# Substitutions in a minibinder against a Chryseolinea WYL domain-containing protein

The target is a WYL domain-containing protein from Chryseolinea, possibly a single domain of it.

Target sequence: MPLPDYDAGVITKQLYDAAQSKRVCSIQLFKETGSRVVHPYGVCRTKQNKIVIVCWQEYGYSAKSTGPGYRNLMLVECSSVKVLPRPFFVRNDFDPADPLYAEWVFHI

Starting binder sequence: NSEDRDFLKIIIVLIEEYLNNLPKKEKVTKSEAKEFVEKLLKQFGSSSKSMFEEALKFFDRIQKRLNQ

Predicted starting complex, target first:
């Protein structure tokens, strides 16, 4: 039986590179009708043992229409990432020591 | 180097996610595990033999733990 194509490797590498170089990304989650434009901050394991993309969403799809803000997007729900040629500045209020982030895989 | 440590950490997390999402009772053979790890290393642009061997050790350890 062939192994399934595991795109999470490509996606995670794109996010790692974008976080290191401070580049904006477009993220598509597979059940959403539009993409999200985000500043990737990292990937972490939560206290609920979920693997999430930690990012600041600047624009795009939002079920709550709450405007820009931090998001925890499920890595398993991510269908694609496009790294954009536009830089971002790391926000002063980012707290990687927040207990919500149980174990970082990597962060900015 | 610190980049290699980051990549190994990412690879281990991706192995965990892969194994956690397999149908119950499905066991990955040694050959299949090698293929999976080789694919991940290629996606990260790495040909490190030590990283490959370490990732395989983690793969086996994680699979044994999940099959308990």
């Amino acid at each position: 039986m062939p192994l399934p194509d595991y795109d999470a490797g490509v996606i995670t590498k794109q996010l790692y590179d974008a976080a290191q170089s401070k580049r904006v990304c477009s993220i598509q989650l597979f059940k959403e009708t539009g993409s999200r434009v985000v500043h990737p901050y990292g990937v972490c394991r939560t206290k609920q043992n979920k693997i999430v993309i930690v990012c600041w969403q600047e624009y795009g799809y939002s079920a709550k229409s709450t405007g820009p803000g931090y998001r925890n997007l499920m890595l398993v729900e991510c269908s694609s990432v496009k790294v954009l040629p536009r830089p971002f500045f790391v926000r002063n209020d980012f707290d990687p020591a927040d207990p919500l982030y149980a174990e970082w895989v990597f962060h900015i | 180097n610190s980049e290699d440590r980051d990549f190994l950490k990412i690879i281990i997390v991706l192995i965990e996610e892969y194994l956690n999402n397999l149908p119950k009772k499905e066991k990955v053979t040694k050959s299949e595990a090698k293929e999976f790890v080789e694919k991940l290393l290629k996606q990260f642009g790495s040909s490190s033999k030590s990283m490959f061997e370490e990732a395989l050790k983690f793969f086996d350890r994680i699979q044994k733990r999940l099959n308990q």

All structures and effects on binding described here are computed, not measured in an experiment.

## Step 1: E17G/F44M

Binder E17, in helix 1, rests on target I51, while binder F44, in helix 2, lies against target G9 and K13. With both replaced, the design ranks far lower, and the start remains the running best. No reliable binding pose emerges. Glycine removes a side chain and tends to loosen helices, and methionine trades a rigid ring for a flexible chain, but either could be responsible.

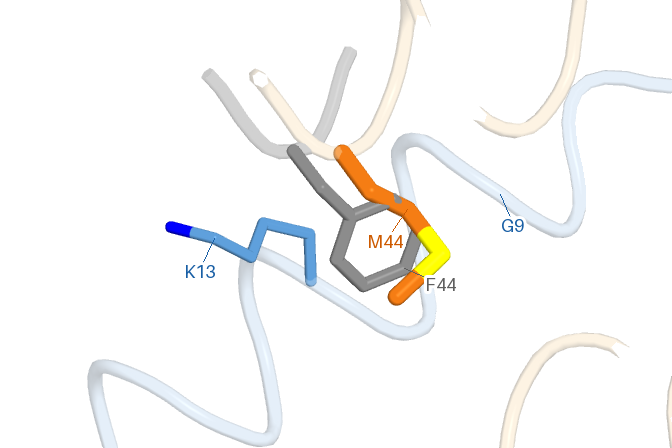
F44M with target G9 and K13; in the close-ups, the old side chain is gray, the new one orange and target residues blue. Each close-up shows one of several predicted models, with close polar atoms joined by dashes; the text counts only contacts that most of the models share.

## Step 2: Y18F

Binder Y18, in helix 1, touches target P4. Removing its hydroxyl leaves the ranking about level, so the substitution is not kept. Phenylalanine contacts target L3, P4 and Y6, a wider patch that brings no evident advantage.

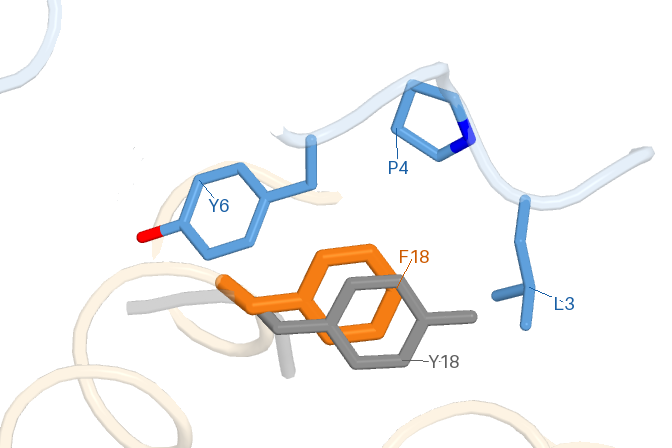
Y18F beside target L3, P4 and Y6.

## Step 3: D6Y

Binder D6, early in helix 1, lies against target Y16 and hydrogen-bonds to it. The tyrosine variant underperforms badly in silico and is dropped. Its placement on the target is uncertain. A large, rigid ring may be hard to accommodate where the short aspartate sat.

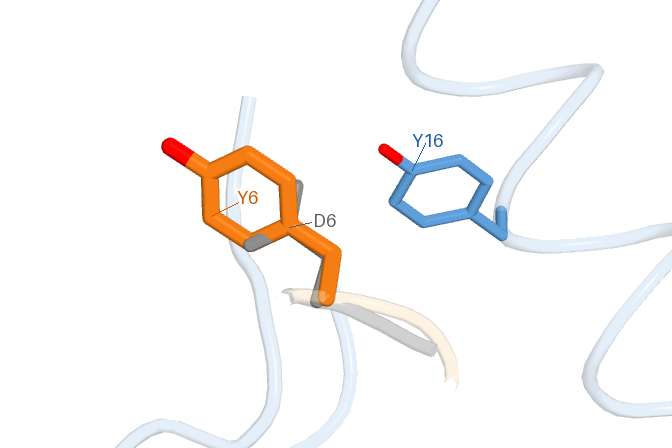
D6Y near target Y16, with the variant laid onto the earlier design's pose.

## Step 4: Y18W

Tryptophan replaces the binder tyrosine that touches target P4. The rank hardly moves, and the start is still the running best. The new ring reaches target L3 as well as P4, and binder E17 picks up target V76. In this background, position 18 seems to accept different aromatic rings about equally.

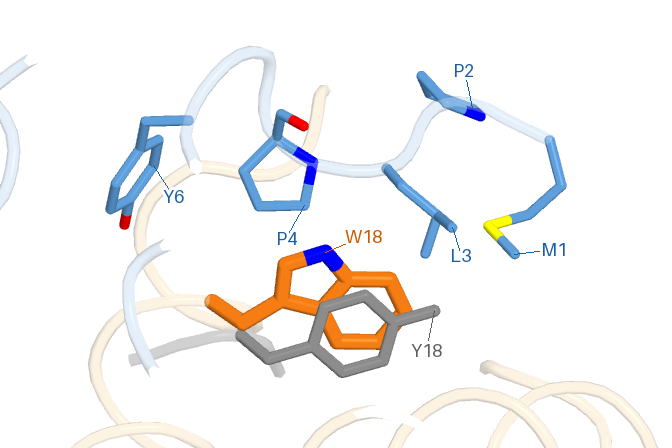
Y18W with target M1, P2, L3, P4 and Y6.

## Step 5: V13M

Binder V13, in helix 1, sits against I51 and V105, two hydrophobic strand residues of the target. Methionine ranks about the same and is not adopted. It keeps both contacts and extends to target L75. The extra burial may be offset by the cost of ordering a longer, flexible side chain.

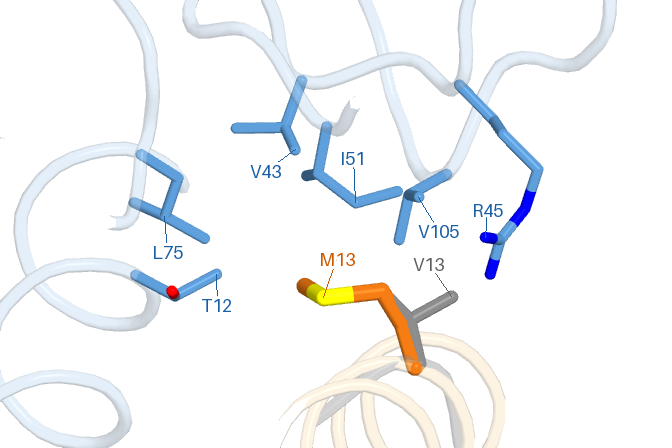
V13M among target T12, V43, R45, I51, L75 and V105.

## Step 6: F36L

Binder F36, in helix 2, meets L3 and Y6 in the target's N-terminal loop. With leucine here, the design outperforms the start in silico and becomes the running best. Leucine retains both partners, and the backbone of binder L14 gains a hydrogen bond to target Y6. A smaller side chain that is still hydrophobic may let that tyrosine settle closer to helix 1.

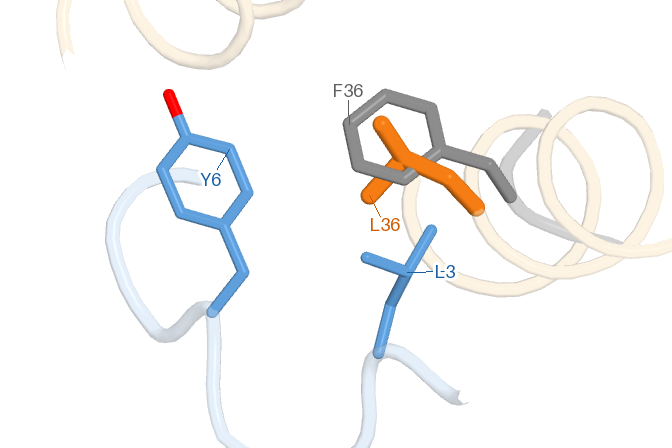
F36L against target L3 and Y6.

## Step 7: F7W

The ring of binder F7, in helix 1, lies on K13 and Y16 of a target helix. Enlarging it to tryptophan sends the design far down the ranking, so F7 stays. Tryptophan still touches target K13 but loses Y16. This suggests that the site needs a particular shape, and that being aromatic is not enough.

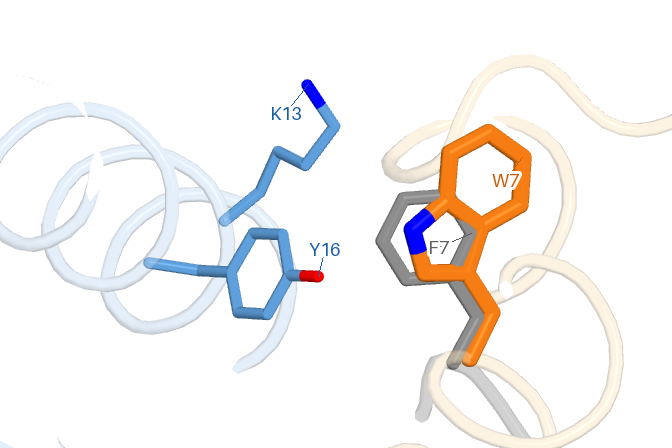
F7W beside target K13 and Y16.

## Step 8: E35K

Binder E35, in helix 2, only grazes target L3. Reversing its charge makes no appreciable difference to the rank, and the running best is unchanged. Lysine makes the same marginal contact, as might be expected at a rim position with no charged partner on the target.

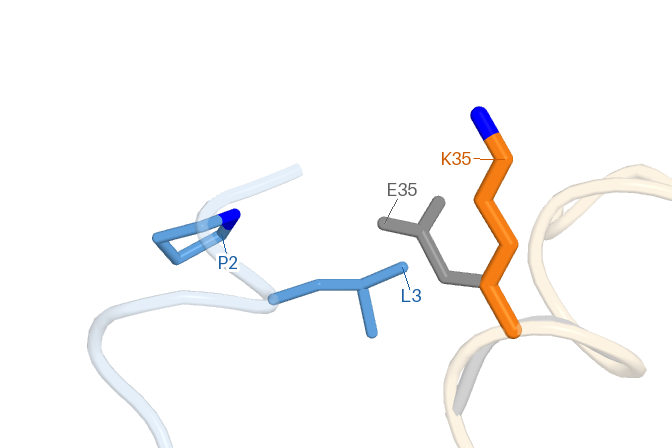
E35K near target P2 and L3.

## Step 9: L36A/Q43R

Both positions are in the binder's helix 2, where L36 covers target L3 and Y6, and Q43 meets target G9 and V10. The pair ranks far below the running best and is discarded. The prediction settles on no dependable pose. Alanine may leave too little hydrophobic surface for the target loop, or arginine may crowd the target helix; this step cannot separate the two.

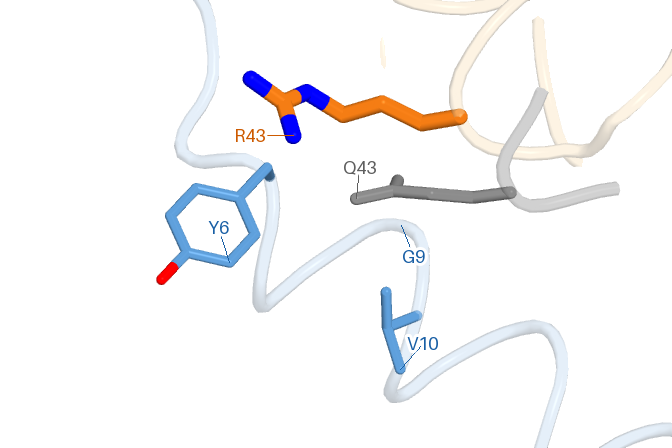
Q43R with target Y6, G9 and V10.

## Step 10: D6I/E17L

Two acidic residues in the binder's helix 1 become hydrophobic. D6 touches and hydrogen-bonds to target Y16, and E17 lies on target I51 and V76. Together the substitutions rank higher, and both join F36L in the running best.

Binder I6 still lies against target Y16, while binder E3 now supplies a hydrogen bond to it. Binder L17 keeps the partners that glutamate had. Three contacts disappear: binder I10 with target Y16, binder V13 with target V105, and binder L14 with target T12. Leucine plausibly suits its nonpolar neighbours better than a charged group does, and isoleucine may fit where the bulkier tyrosine did not. Neither is tested alone, so the gain belongs to the pair.

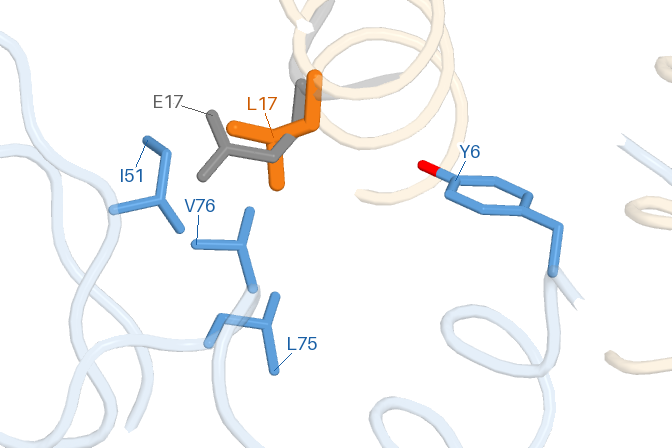
E17L with target Y6, I51, L75 and V76.

## Step 11: F7H/E16L

In the binder's helix 1, F7 rests on target K13 and Y16, and E16 forms a salt bridge with R45 on a target strand. This variant underperforms by a wide margin in silico and is set aside. No trustworthy complex is predicted. Histidine is smaller and more polar than phenylalanine, and leucine cannot pair with arginine's charge, so either change could account for the drop.

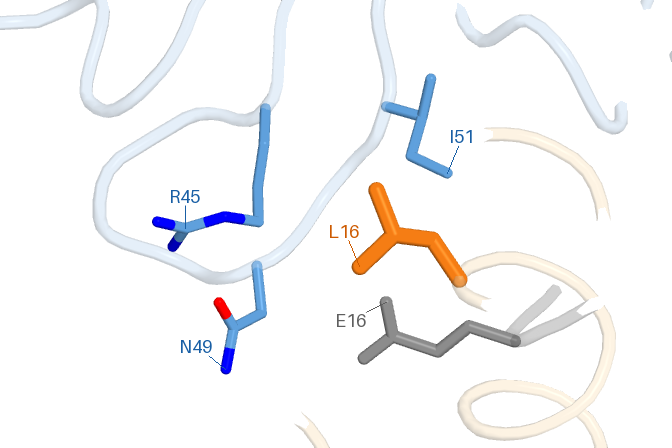
E16L near target R45, N49 and I51.

## Step 12: Y18F

The substitution from step 2 returns in a binder that carries D6I/E17L/F36L, where Y18 touches target L3 and Y6. This time it ranks far lower, and tyrosine is retained. The variant has no convincing pose. The contacts do not explain why the hydroxyl should matter now, but the contrast warns that a neutral substitution may not stay neutral once its neighbours change.

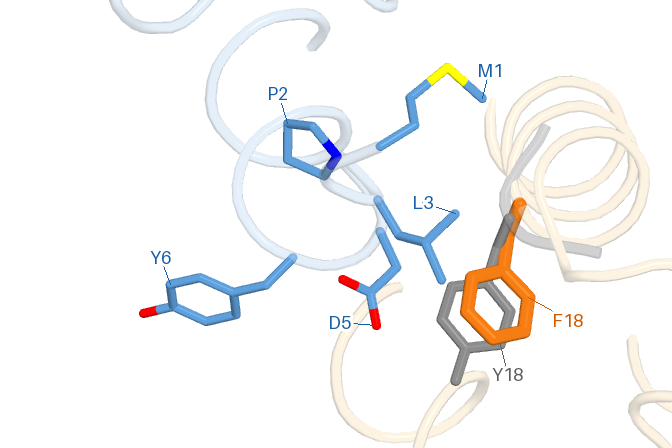
Y18F with target M1, P2, L3, D5 and Y6.

## Step 13: V13W

In the running best, binder V13 contacts target I51. Tryptophan at this position underperforms sharply in silico and is not carried forward. The binder can no longer be placed with confidence. Since flexible methionine was tolerated in the starting design, the rigid bulk of the indole is a likely obstacle against the target's strands.

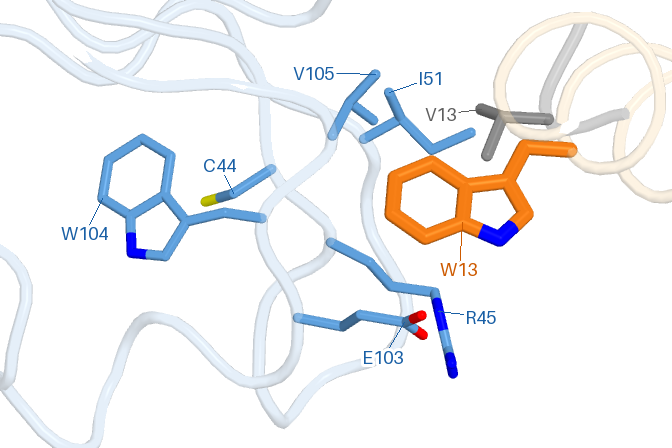
V13W among target C44, R45, I51, E103, W104 and V105.

## Step 14: I10Y/V13M

These binder residues sit a turn apart in helix 1, with I10 against target T12, V105 and F106, and V13 against target I51. A steep fall in rank follows, leaving the running best as it is. The predicted pose is unreliable. Tyrosine may be too large for the space around position 10. However, V13M was neutral only in an earlier background, so it cannot be cleared.

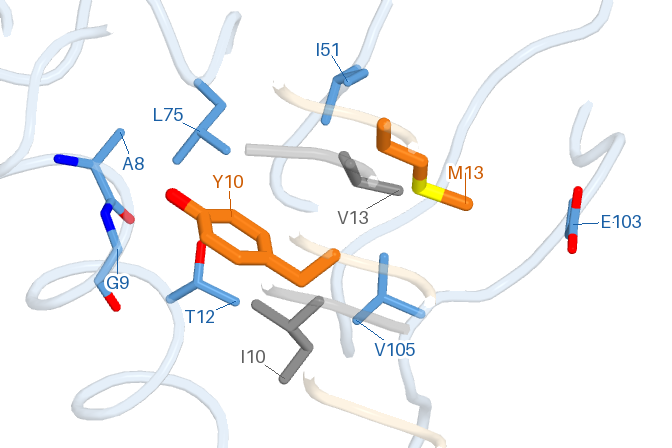
I10Y/V13M with target A8, G9, T12, I51, L75, E103 and V105.

## Step 15: L14V/F44Y

Binder L14, in helix 1, touches target Y6 and A8, and its backbone hydrogen-bonds to that tyrosine. Binder F44 lies on target G9 and K13. The double substitution ranks much lower and is rejected.

The binder shifts on the target. Valine merely brushes target P4, D5 and G9, and the new tyrosine keeps only target G9. Binder I6 gains target F106, and binder I10 gains target G9 and K13. Meanwhile binder E3 and F7 lose their respective hydrogen bond and packing with target Y16, and binder K9 loses its bond to the target W104 backbone. A shorter side chain at 14 or an added hydroxyl at 44 could each unsettle the fit.

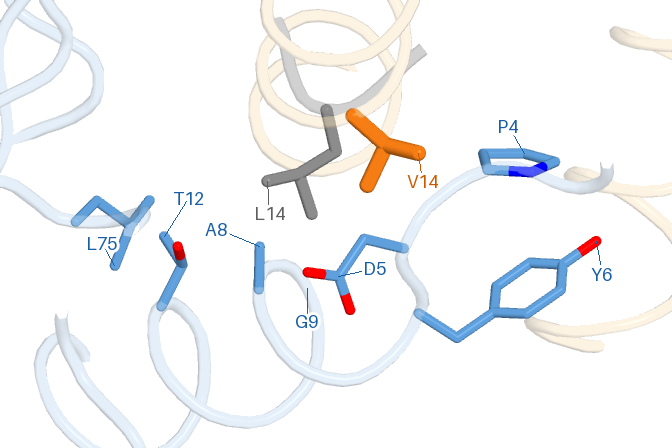
L14V with target P4, D5, Y6, A8, G9, T12 and L75.

## Step 16: F7E

Glutamate replaces the binder ring that lies on target K13 and Y16. The result ranks far beneath the running best, which keeps F7. Despite the nearby target lysine, glutamate finds no lasting contact, and the pose moves. Binder E3 loses its hydrogen bond to target Y16, binder K9 switches from the backbone of target W104 to that of V105, and binder I10 leaves target V105 for G9 and K13. The phenyl ring probably helps hold helix 1 in register.

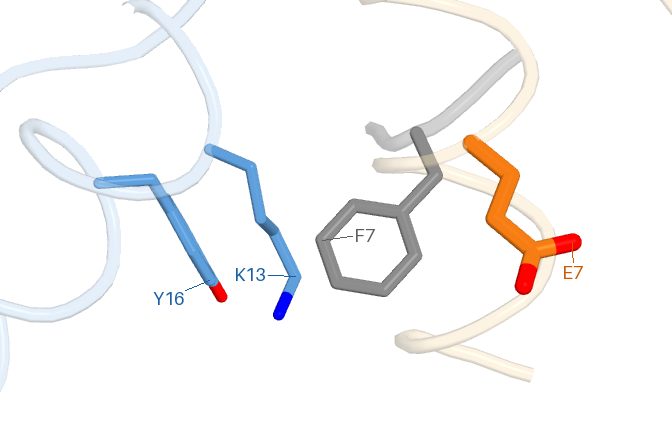
F7E beside target K13 and Y16.

## Step 17: E16R

Binder E16, the salt-bridge partner of target R45, is now changed alone. In silico, the arginine variant underperforms heavily, so glutamate stays. No well-defined pose is found. Replacing an attractive charge pair with two facing positive charges is the likely cause.

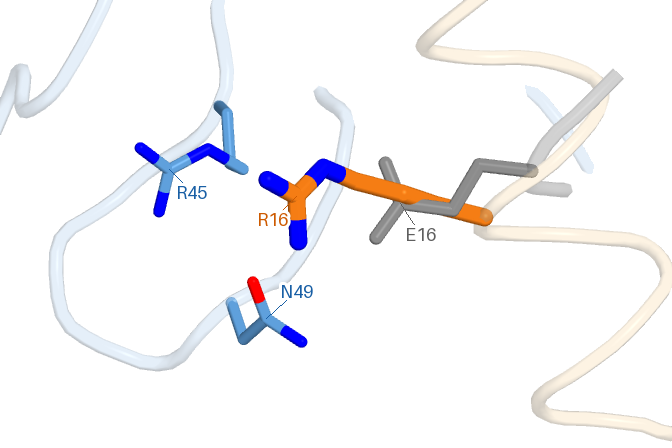
E16R near target R45 and N49.

## Step 18: F44I

Binder F44, in helix 2, contacts target G9 and K13. Isoleucine ranks higher and enters the running best. It touches only target K13, but the neighbouring binder Q43 gains a hydrogen bond to the target Y6 backbone and a contact with target D7. Binder I6 also reaches target F106. A compact, branched side chain may let helix 2 seat more closely. The methionine and tyrosine tried here came with other substitutions, so their own effects are unknown.

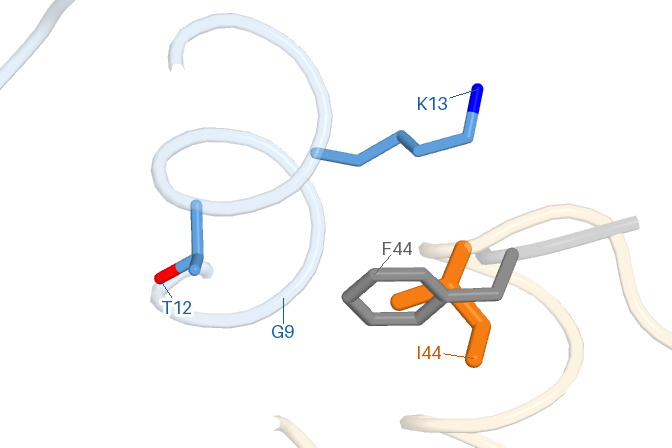
F44I with target G9, T12 and K13.

## The final design and the target's preferences

The best design overall carries D6I/E17L/F36L/F44I. It ranks far higher than the start, and its interface is predicted with confidence.

Final binder sequence: NSEDRIFLKIIIVLIELYLNNLPKKEKVTKSEAKELVEKLLKQIGSSSKSMFEEALKFFDRIQKRLNQ

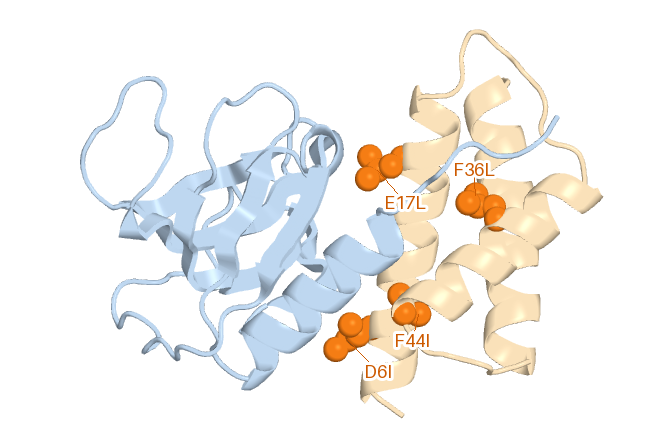
The whole final complex, with the target pale blue, the binder pale orange and the side chains that differ from the start as orange spheres.

Along the binder's helix 1, the predictions favor a hydrophobic face with polar contacts at its edges. Phenylalanine is preferred at binder position 7, against target K13 and Y16. Binder I10, V13 and L17 cover a patch made of target T12, I51, L75, V76, V105 and F106, while binder L14 meets target A8. Isoleucine at binder position 6 and leucine at 17 are supported as a pair. Binder position 16 favors an acid facing target R45. Hydrogen bonds from binder E3 to target Y16 and from binder K9 to the target W104 backbone complete this face, though neither residue is varied.

Toward the target's N-terminal loop and the adjoining helix, the predictions favor medium-sized aliphatic residues on helix 2: leucine at binder position 36, against target L3 and Y6, and isoleucine at 44, against target K13. Binder Y18 is best retained in this background, and binder Q43 contributes hydrogen bonds to the backbone of target Y6, G9 and V10. Binder position 35 tolerates either charge where tested.

The predictions disfavor tyrosine at binder position 6, tryptophan at 7 or 13, an acid at 7 and a positive charge opposite target R45. Extra bulk or extra contacts alone do not improve predicted binding. The favored side chains match the local shape and polarity and leave the neighbouring contacts largely in place.